The starting design was a 65-residue minibinder that laid two helices against a largely helical patch of its target, a bacterial DUF3368 domain-containing protein.

Target sequence: MLLLVSDANILIDMDEGGLLASMFSLDCQFIVPDILFTEELEELHAHVLDLGLEQKSLSSESMIATVRMAQIYKRTSRNDLFALSLAKQEHCPLLTDDKHLKEAAEKEDIIVHGTIWLVEELVRTGKISAHIAKSAYEKMEQSGRRLPWKTAIDRLKRL

Starting design: NDEEANAEFLRVARDHTEELFADYAEAKEEGSEAADEALESIIENTAMMIRLFRQMLAQQRERQQ

Folding the sequences together gives this model.
């Protein structure tokens, strides 16, 4: 299963939670637009590529789609539109916690998942325990990340 | 084909840029805040186009190998 990483924030969250290596143990392939990688992930370049993050290029048709979506989704950043275009090209879900990108992706019939979903996949597939997941959420909160932590912890009880 | 897709990309990019210039001209008659917002859109579009042109150039170089 392909999963598109829209920006560095998902990777930063997983790293702050101590789950970055565990993330790449999932039976899925994580991709990022090559056009974004140099500017957004440069400091993590060697590390995340070594873990298995792959770069993919936008086709000419996806470049056209990017410009057309910029005309439609005027509140979505250009970097977010590159990510959405690659997700459309590869017919895969998009990983983001950004509200504007989520709204644009839903209008383009692209499934969106966030950091909490990703941690839940690690628990659901047995890669980490619920205890480790709760600890990871606490670390992410301490680093200043703002997600619905109460909801995330409550959802762990139902896995 | 790639040449047709690249030509279409250039046409779409040109048309979108012209639309933003027209929006800026109209926004100047509405006030300085509207004009600033329209100029921000032109700036964002320009940054996007630079990155897309670099990718188009890289693709052309790859095909020549």
């Amino acid at each position: 299963m392909l999963l598109l990483v829209s920006d560095a924030n998902i990777l930063i969250d997983m790293d702050e939670g101590g789950l970055l290596a565990s993330m790449f143990s999932l039976d899925c392939q994580f991709i990022v637009p090559d056009i974004l990688f140099t500017e957004e992930l440069e400091e993590l370049h060697a590390h995340v590529l070594d873990l298995g993050l792959e770069q993919k290029s936008l086709s000419s048709e996806s470049m056209i789609a990017t410009v057309r979506m910029a005309q439609i989704y005027k509140r979505t950043s250009r970097n977010d539109l590159f990510a959405l275009s690659l997700a459309k090209q590869e017919h895969c879900p998009l990983l983001t916690d950004d509200k504007h990108l989520k709204e644009a992706a839903e209008k383009e019939d692209i499934i969106v998942h966030g950091t909490i979903w990703l941690v839940e996949e690690l628990v659901r597939t047995g890669k980490i325990s619920a205890h480790i997941a709760k600890s990871a959420y606490e670390k992410m909160e301490q680093s200043g990340r703002r997600l619905p932590w109460k909801t995330a912890i409550d959802r762990l009880k139902r896995l | 084909n790639d040449e047709e897709a690249n030509a279409e990309f250039l046409r779409v990019a040109r048309d979108h840029t012209e639309e933003l210039f027209a929006d800026y001209a109209e926004a100047k008659e509405e006030g300085s805040e509207a004009a600033d917002e329209a100029l921000e859109s032109i700036i964002e579009n320009t940054a996007m186009m630079i990155r897309l042109f670099r990718q188009m150039l890289a693709q052309q170089r790859e095909r020549q190998q």

All structures and binding outcomes described here were computed by prediction rather than measured.

On binder helix 1, Glu8, Phe9, Val12 and His16 ran along target Met63, Ile64, Val67 and Gln71. On helix 2, Met48 and Leu52 met a mostly hydrophobic surface that included target Phe82, while binder Arg51, Gln55 and Gln59 added hydrogen bonds. Each candidate was one edit to the current lead, initially this design.

Glutamine 55 to tryptophan was a predicted loss for binding. The glutamine had hydrogen-bonded to the backbone of target Leu58 and rested against Leu58 and Met63. The variant could not be placed reliably, perhaps because a bulky indole could not stand in for the slender amide.

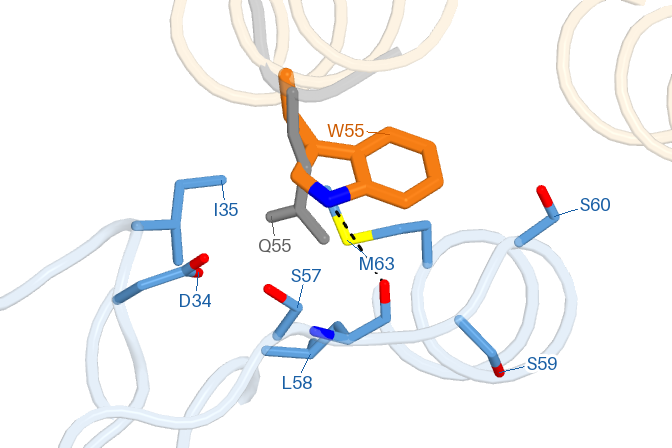
Glutamine 55 (gray) to tryptophan (orange), with target residues in blue, including Leu58 and Met63. Each close-up shows one of several predicted models, with close polar atoms joined by dashes; some don't hold up in repeat predictions, and the text doesn't count them.

The glutamate 44 to lysine variant brought no predicted gain or loss and was set aside. The helix 2 glutamate had only grazed target Arg78, and lysine made no lasting contact, so reversing the charge apparently had little to disturb.

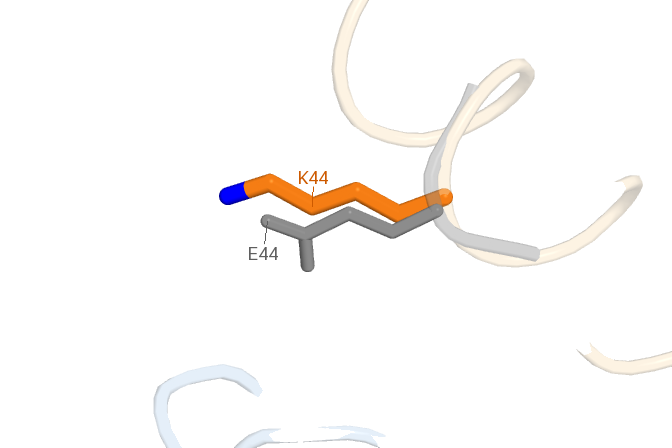
Glutamate 44 to lysine, with no target residue near enough to draw.

The takeaway for arginine 51 to histidine was that modelled binding held steady. Arginine had formed a salt bridge with target Glu39 and hydrogen bonds to Asn79 and the Ile35 backbone, but sat near the like charge of target Arg78. Histidine still touched target Ile35 and Phe82 and hydrogen-bonded to Glu39, while binder Glu44 gained a salt bridge to target Arg78. Gains and losses may have cancelled, and the current lead kept arginine.

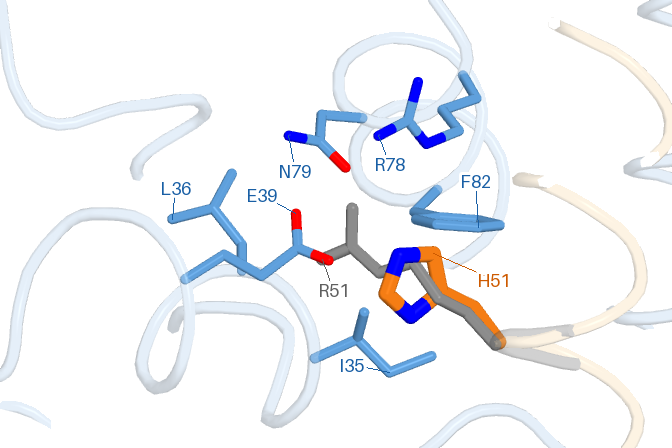
Arginine 51 to histidine, among target Ile35, Glu39, Arg78, Asn79 and Phe82.

Checked in silico, phenylalanine 9 to asparagine looked like a major downgrade. The helix 1 ring had covered target Met63, Ile64 and Val67, and without it no dependable binding arrangement emerged. A small polar amide was probably a poor partner for those greasy side chains.

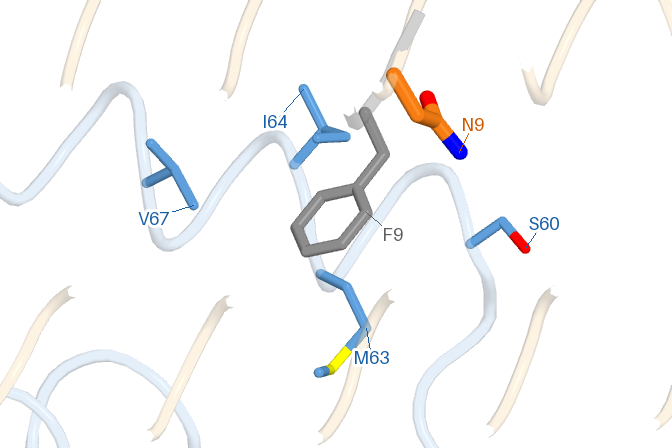
Phenylalanine 9 to asparagine, beside target Met63, Ile64 and Val67.

For glutamate 19 to tyrosine, the computed call was no real difference. This helix 1 position traded a faint touch on target Gln71 for a faint touch on Lys74. Neither side chain engaged the target much, and the edit was not kept.

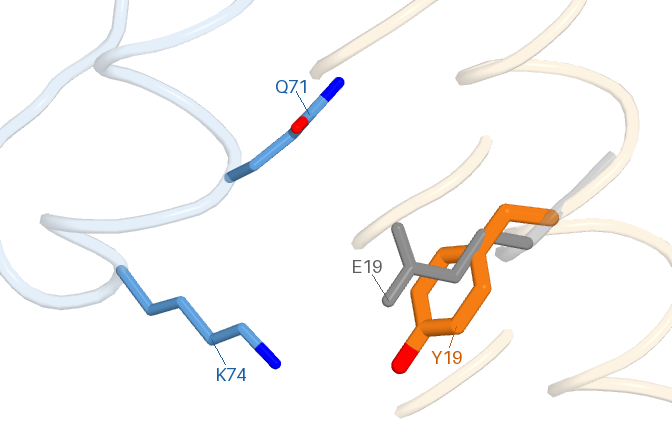
Glutamate 19 to tyrosine, near target Gln71 and Lys74.

In summary, methionine 48 to aspartate was a large predicted setback. Methionine had nestled among target Thr66, Val67, Ala70, Arg78 and Phe82, whereas the variant's placement was uncertain. Burying a short carboxylate means stripping away its water, a cost that the nearby arginine presumably could not repay.

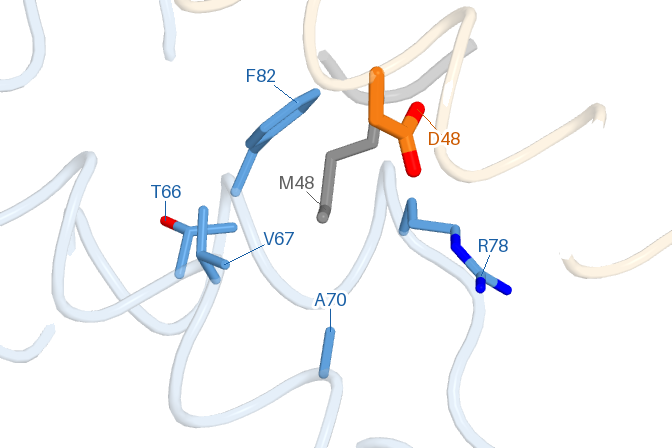
Methionine 48 to aspartate, among target Thr66, Val67, Ala70, Arg78 and Phe82.

Leucine 52 to isoleucine was a loss for modelled binding. Leucine had leaned on target Met63 and Phe82, and its isomer yielded no trustworthy complex. Both are hydrophobic, which suggested that shape mattered: isoleucine branches next to the backbone and suits a helix somewhat less well.

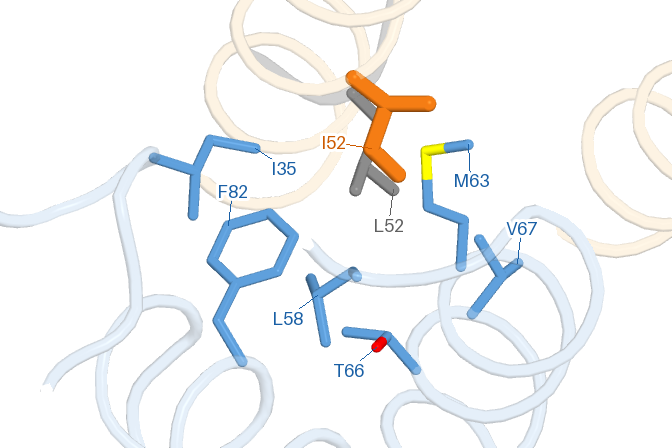
Leucine 52 to isoleucine, facing target Met63, Thr66 and Phe82.

The isoleucine 50 to threonine variant was a keeper, predicted to bind better, and became the current lead. Neither residue at this helix 2 position made a persistent target contact, and binder Met49 lost its touch on target Val67. The contacts did not explain the gain.

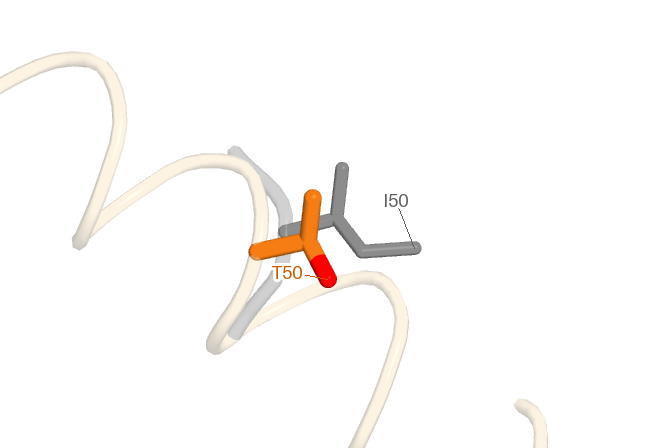
Isoleucine 50 to threonine, with no target residue close enough to show.

With glutamate 8 to proline, the takeaway was that expected binding stayed about level. Glutamate had lain against target Ile64 and formed a salt bridge with Arg68, while proline only brushed Ile64. That bridge therefore seemed dispensable, though the current lead retained glutamate.

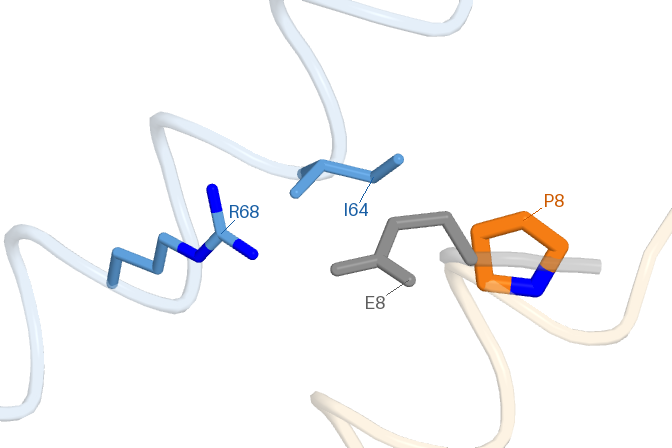
Glutamate 8 to proline, beside target Ile64 and Arg68.

Histidine 16 to leucine looked like an upgrade when checked in silico, and joined Thr50 in the current lead. Both side chains lay against target Val67 and Gln71, but nonpolar leucine plausibly suited the valine better. Helix 1 also made new contacts: binder Val12 reached target Ile64, and binder Glu19 and Asp23 formed salt bridges with target Lys74.

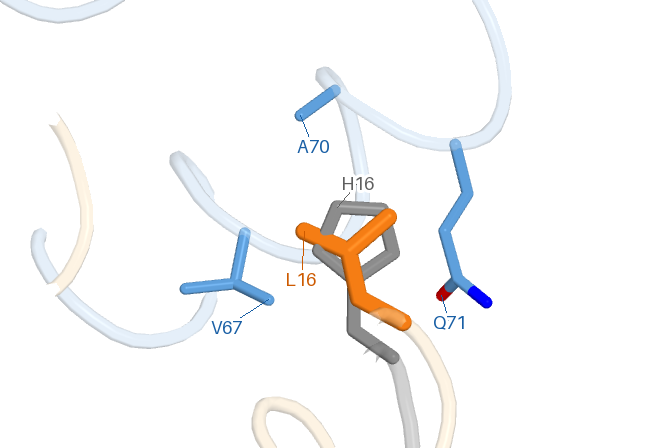
Histidine 16 to leucine, against target Val67, Ala70 and Gln71.

On methionine 48 to valine, the predicted call was far worse. Methionine had spanned target Val67, Ala70, Arg78 and Phe82, and with valine the binder found no convincing seat. Being hydrophobic was apparently not enough, and valine may have lacked the reach.

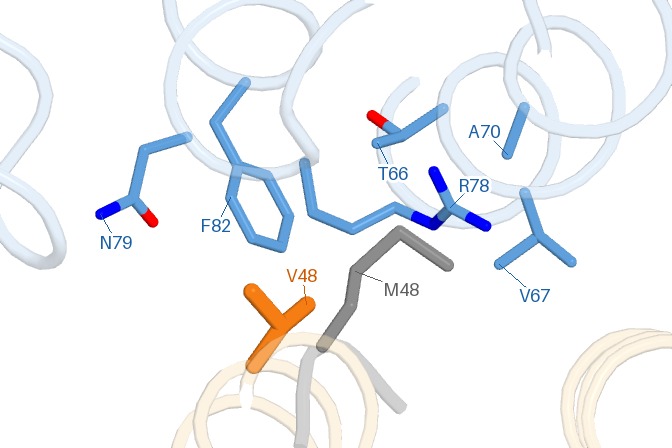
Methionine 48 to valine, among target Val67, Ala70, Arg78 and Phe82.

Leucine 52 to lysine amounted to a severe computed setback. In the current lead, leucine touched target Met63, Thr66 and Phe82. The variant could not be positioned with confidence, likely because it brought a charge into a largely nonpolar contact.

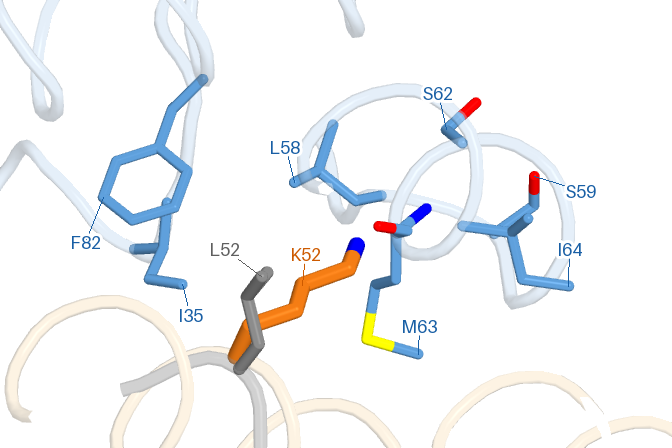
Leucine 52 to lysine, laid onto the earlier design's pose, near target Leu58, Met63 and Phe82.

Methionine 48 to phenylalanine was a large loss for predicted binding. The ring kept methionine's target neighbours and added Thr66. On helix 1, however, binder Val12 parted from target Ile64, binder Glu19 lost a hydrogen bond to target Gln71, and binder Asp23 lost its bridge to target Lys74. The rigid ring may have been accommodated at that helix's expense, despite new contacts from binder Met49 and Gln59.

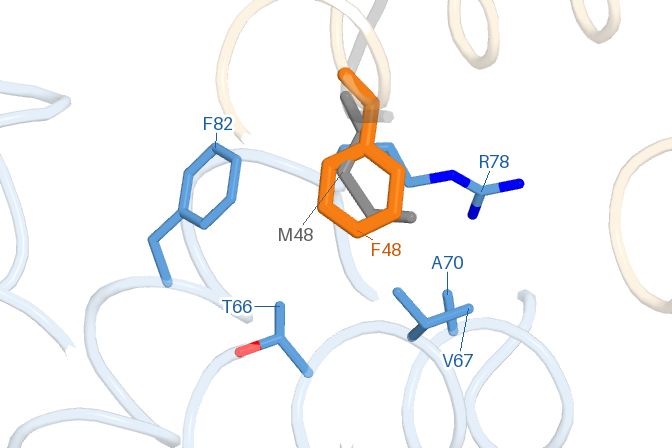
Methionine 48 to phenylalanine, surrounded by target Thr66, Val67, Ala70, Arg78 and Phe82.

The methionine 48 to isoleucine variant was dropped, as it was expected to bind far worse. No reliable complex emerged to compare with methionine's fit between target Val67 and Phe82. Isoleucine is similar in size, so this result, with those for aspartate, valine and phenylalanine, suggested a need for a flexible, unbranched, nonpolar chain.

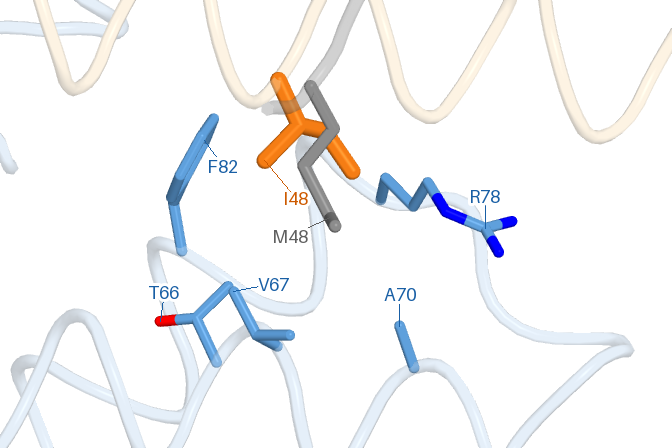
Methionine 48 to isoleucine, near target Val67, Ala70 and Phe82.

The lesson of aspartate 15 to glutamate was that predicted binding hardly moved. Either acid on helix 1 merely skimmed target Gln71. Binder Glu19 lost its hydrogen bond to that residue at no evident cost, and the edit was not carried forward.

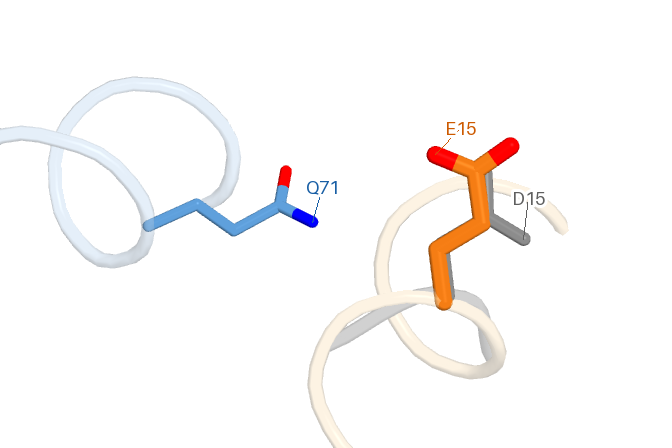
Aspartate 15 to glutamate, beside target Gln71.

In silico, glutamate 19 to methionine looked like an upgrade, and it entered the current lead. Glutamate's hydrogen bond to target Gln71 and salt bridge to Lys74 gave way to close packing against both. Binder Leu16 also reached target Ala70, and binder Gln55 reached target Ile35. Glutamine and lysine have nonpolar stems, which flexible methionine may have covered well. Tyrosine had not settled against them, though it was tried in an earlier design.

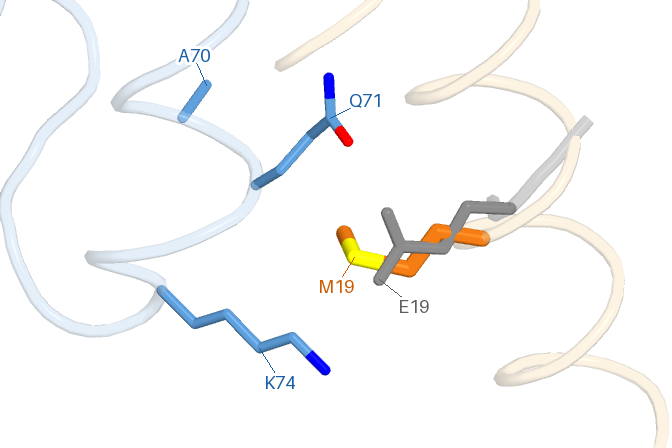
Glutamate 19 to methionine, alongside target Ala70, Gln71 and Lys74.

For leucine 52 to tyrosine, the modelled call was much worse. Leucine's fit against target Met63, Thr66 and Phe82 gave way to an uncertain placement. The large, polar-tipped ring probably did not fit a site that had also disfavored isoleucine and lysine.

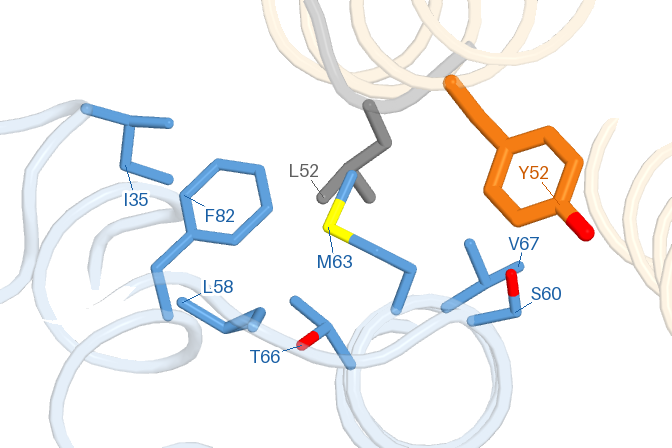
Leucine 52 to tyrosine, among target Met63, Thr66, Val67 and Phe82.

The best design overall combined isoleucine 50 to threonine, histidine 16 to leucine and glutamate 19 to methionine. It was predicted to bind far better than the start, with a confidently modelled interface.

Final design: NDEEANAEFLRVARDLTEMLFADYAEAKEEGSEAADEALESIIENTAMMTRLFRQMLAQQRERQQ

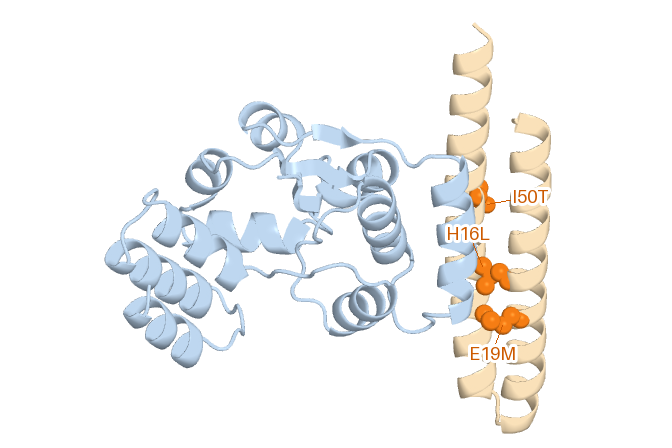
The whole final complex, with the target pale blue, the binder pale orange and the changed side chains Leu16, Met19 and Thr50 as orange spheres.

Against this target, the predictions favored a closely fitted hydrophobic core: aromatic Phe9, flexible Met48 and Leu52 on the binder, covering target Met63, Ile64, Val67, Ala70 and Phe82. They also favored extending that surface along helix 1, with leucine at 16 and methionine at 19 against target Gln71 and Lys74, and preferred threonine at binder position 50 for no clear reason.

Around the core, the favored design kept polar partners: binder Asp23 for target Lys74, binder Arg51 for target Glu39, where histidine did about as well, and binder Gln55 for target Asp34. The edits tried at binder positions 8, 15 and 44 made little difference. The predictions argued against a small polar residue at 9, tryptophan's bulk at 55, and charges, aromatic rings or branching next to the backbone at 48 and 52.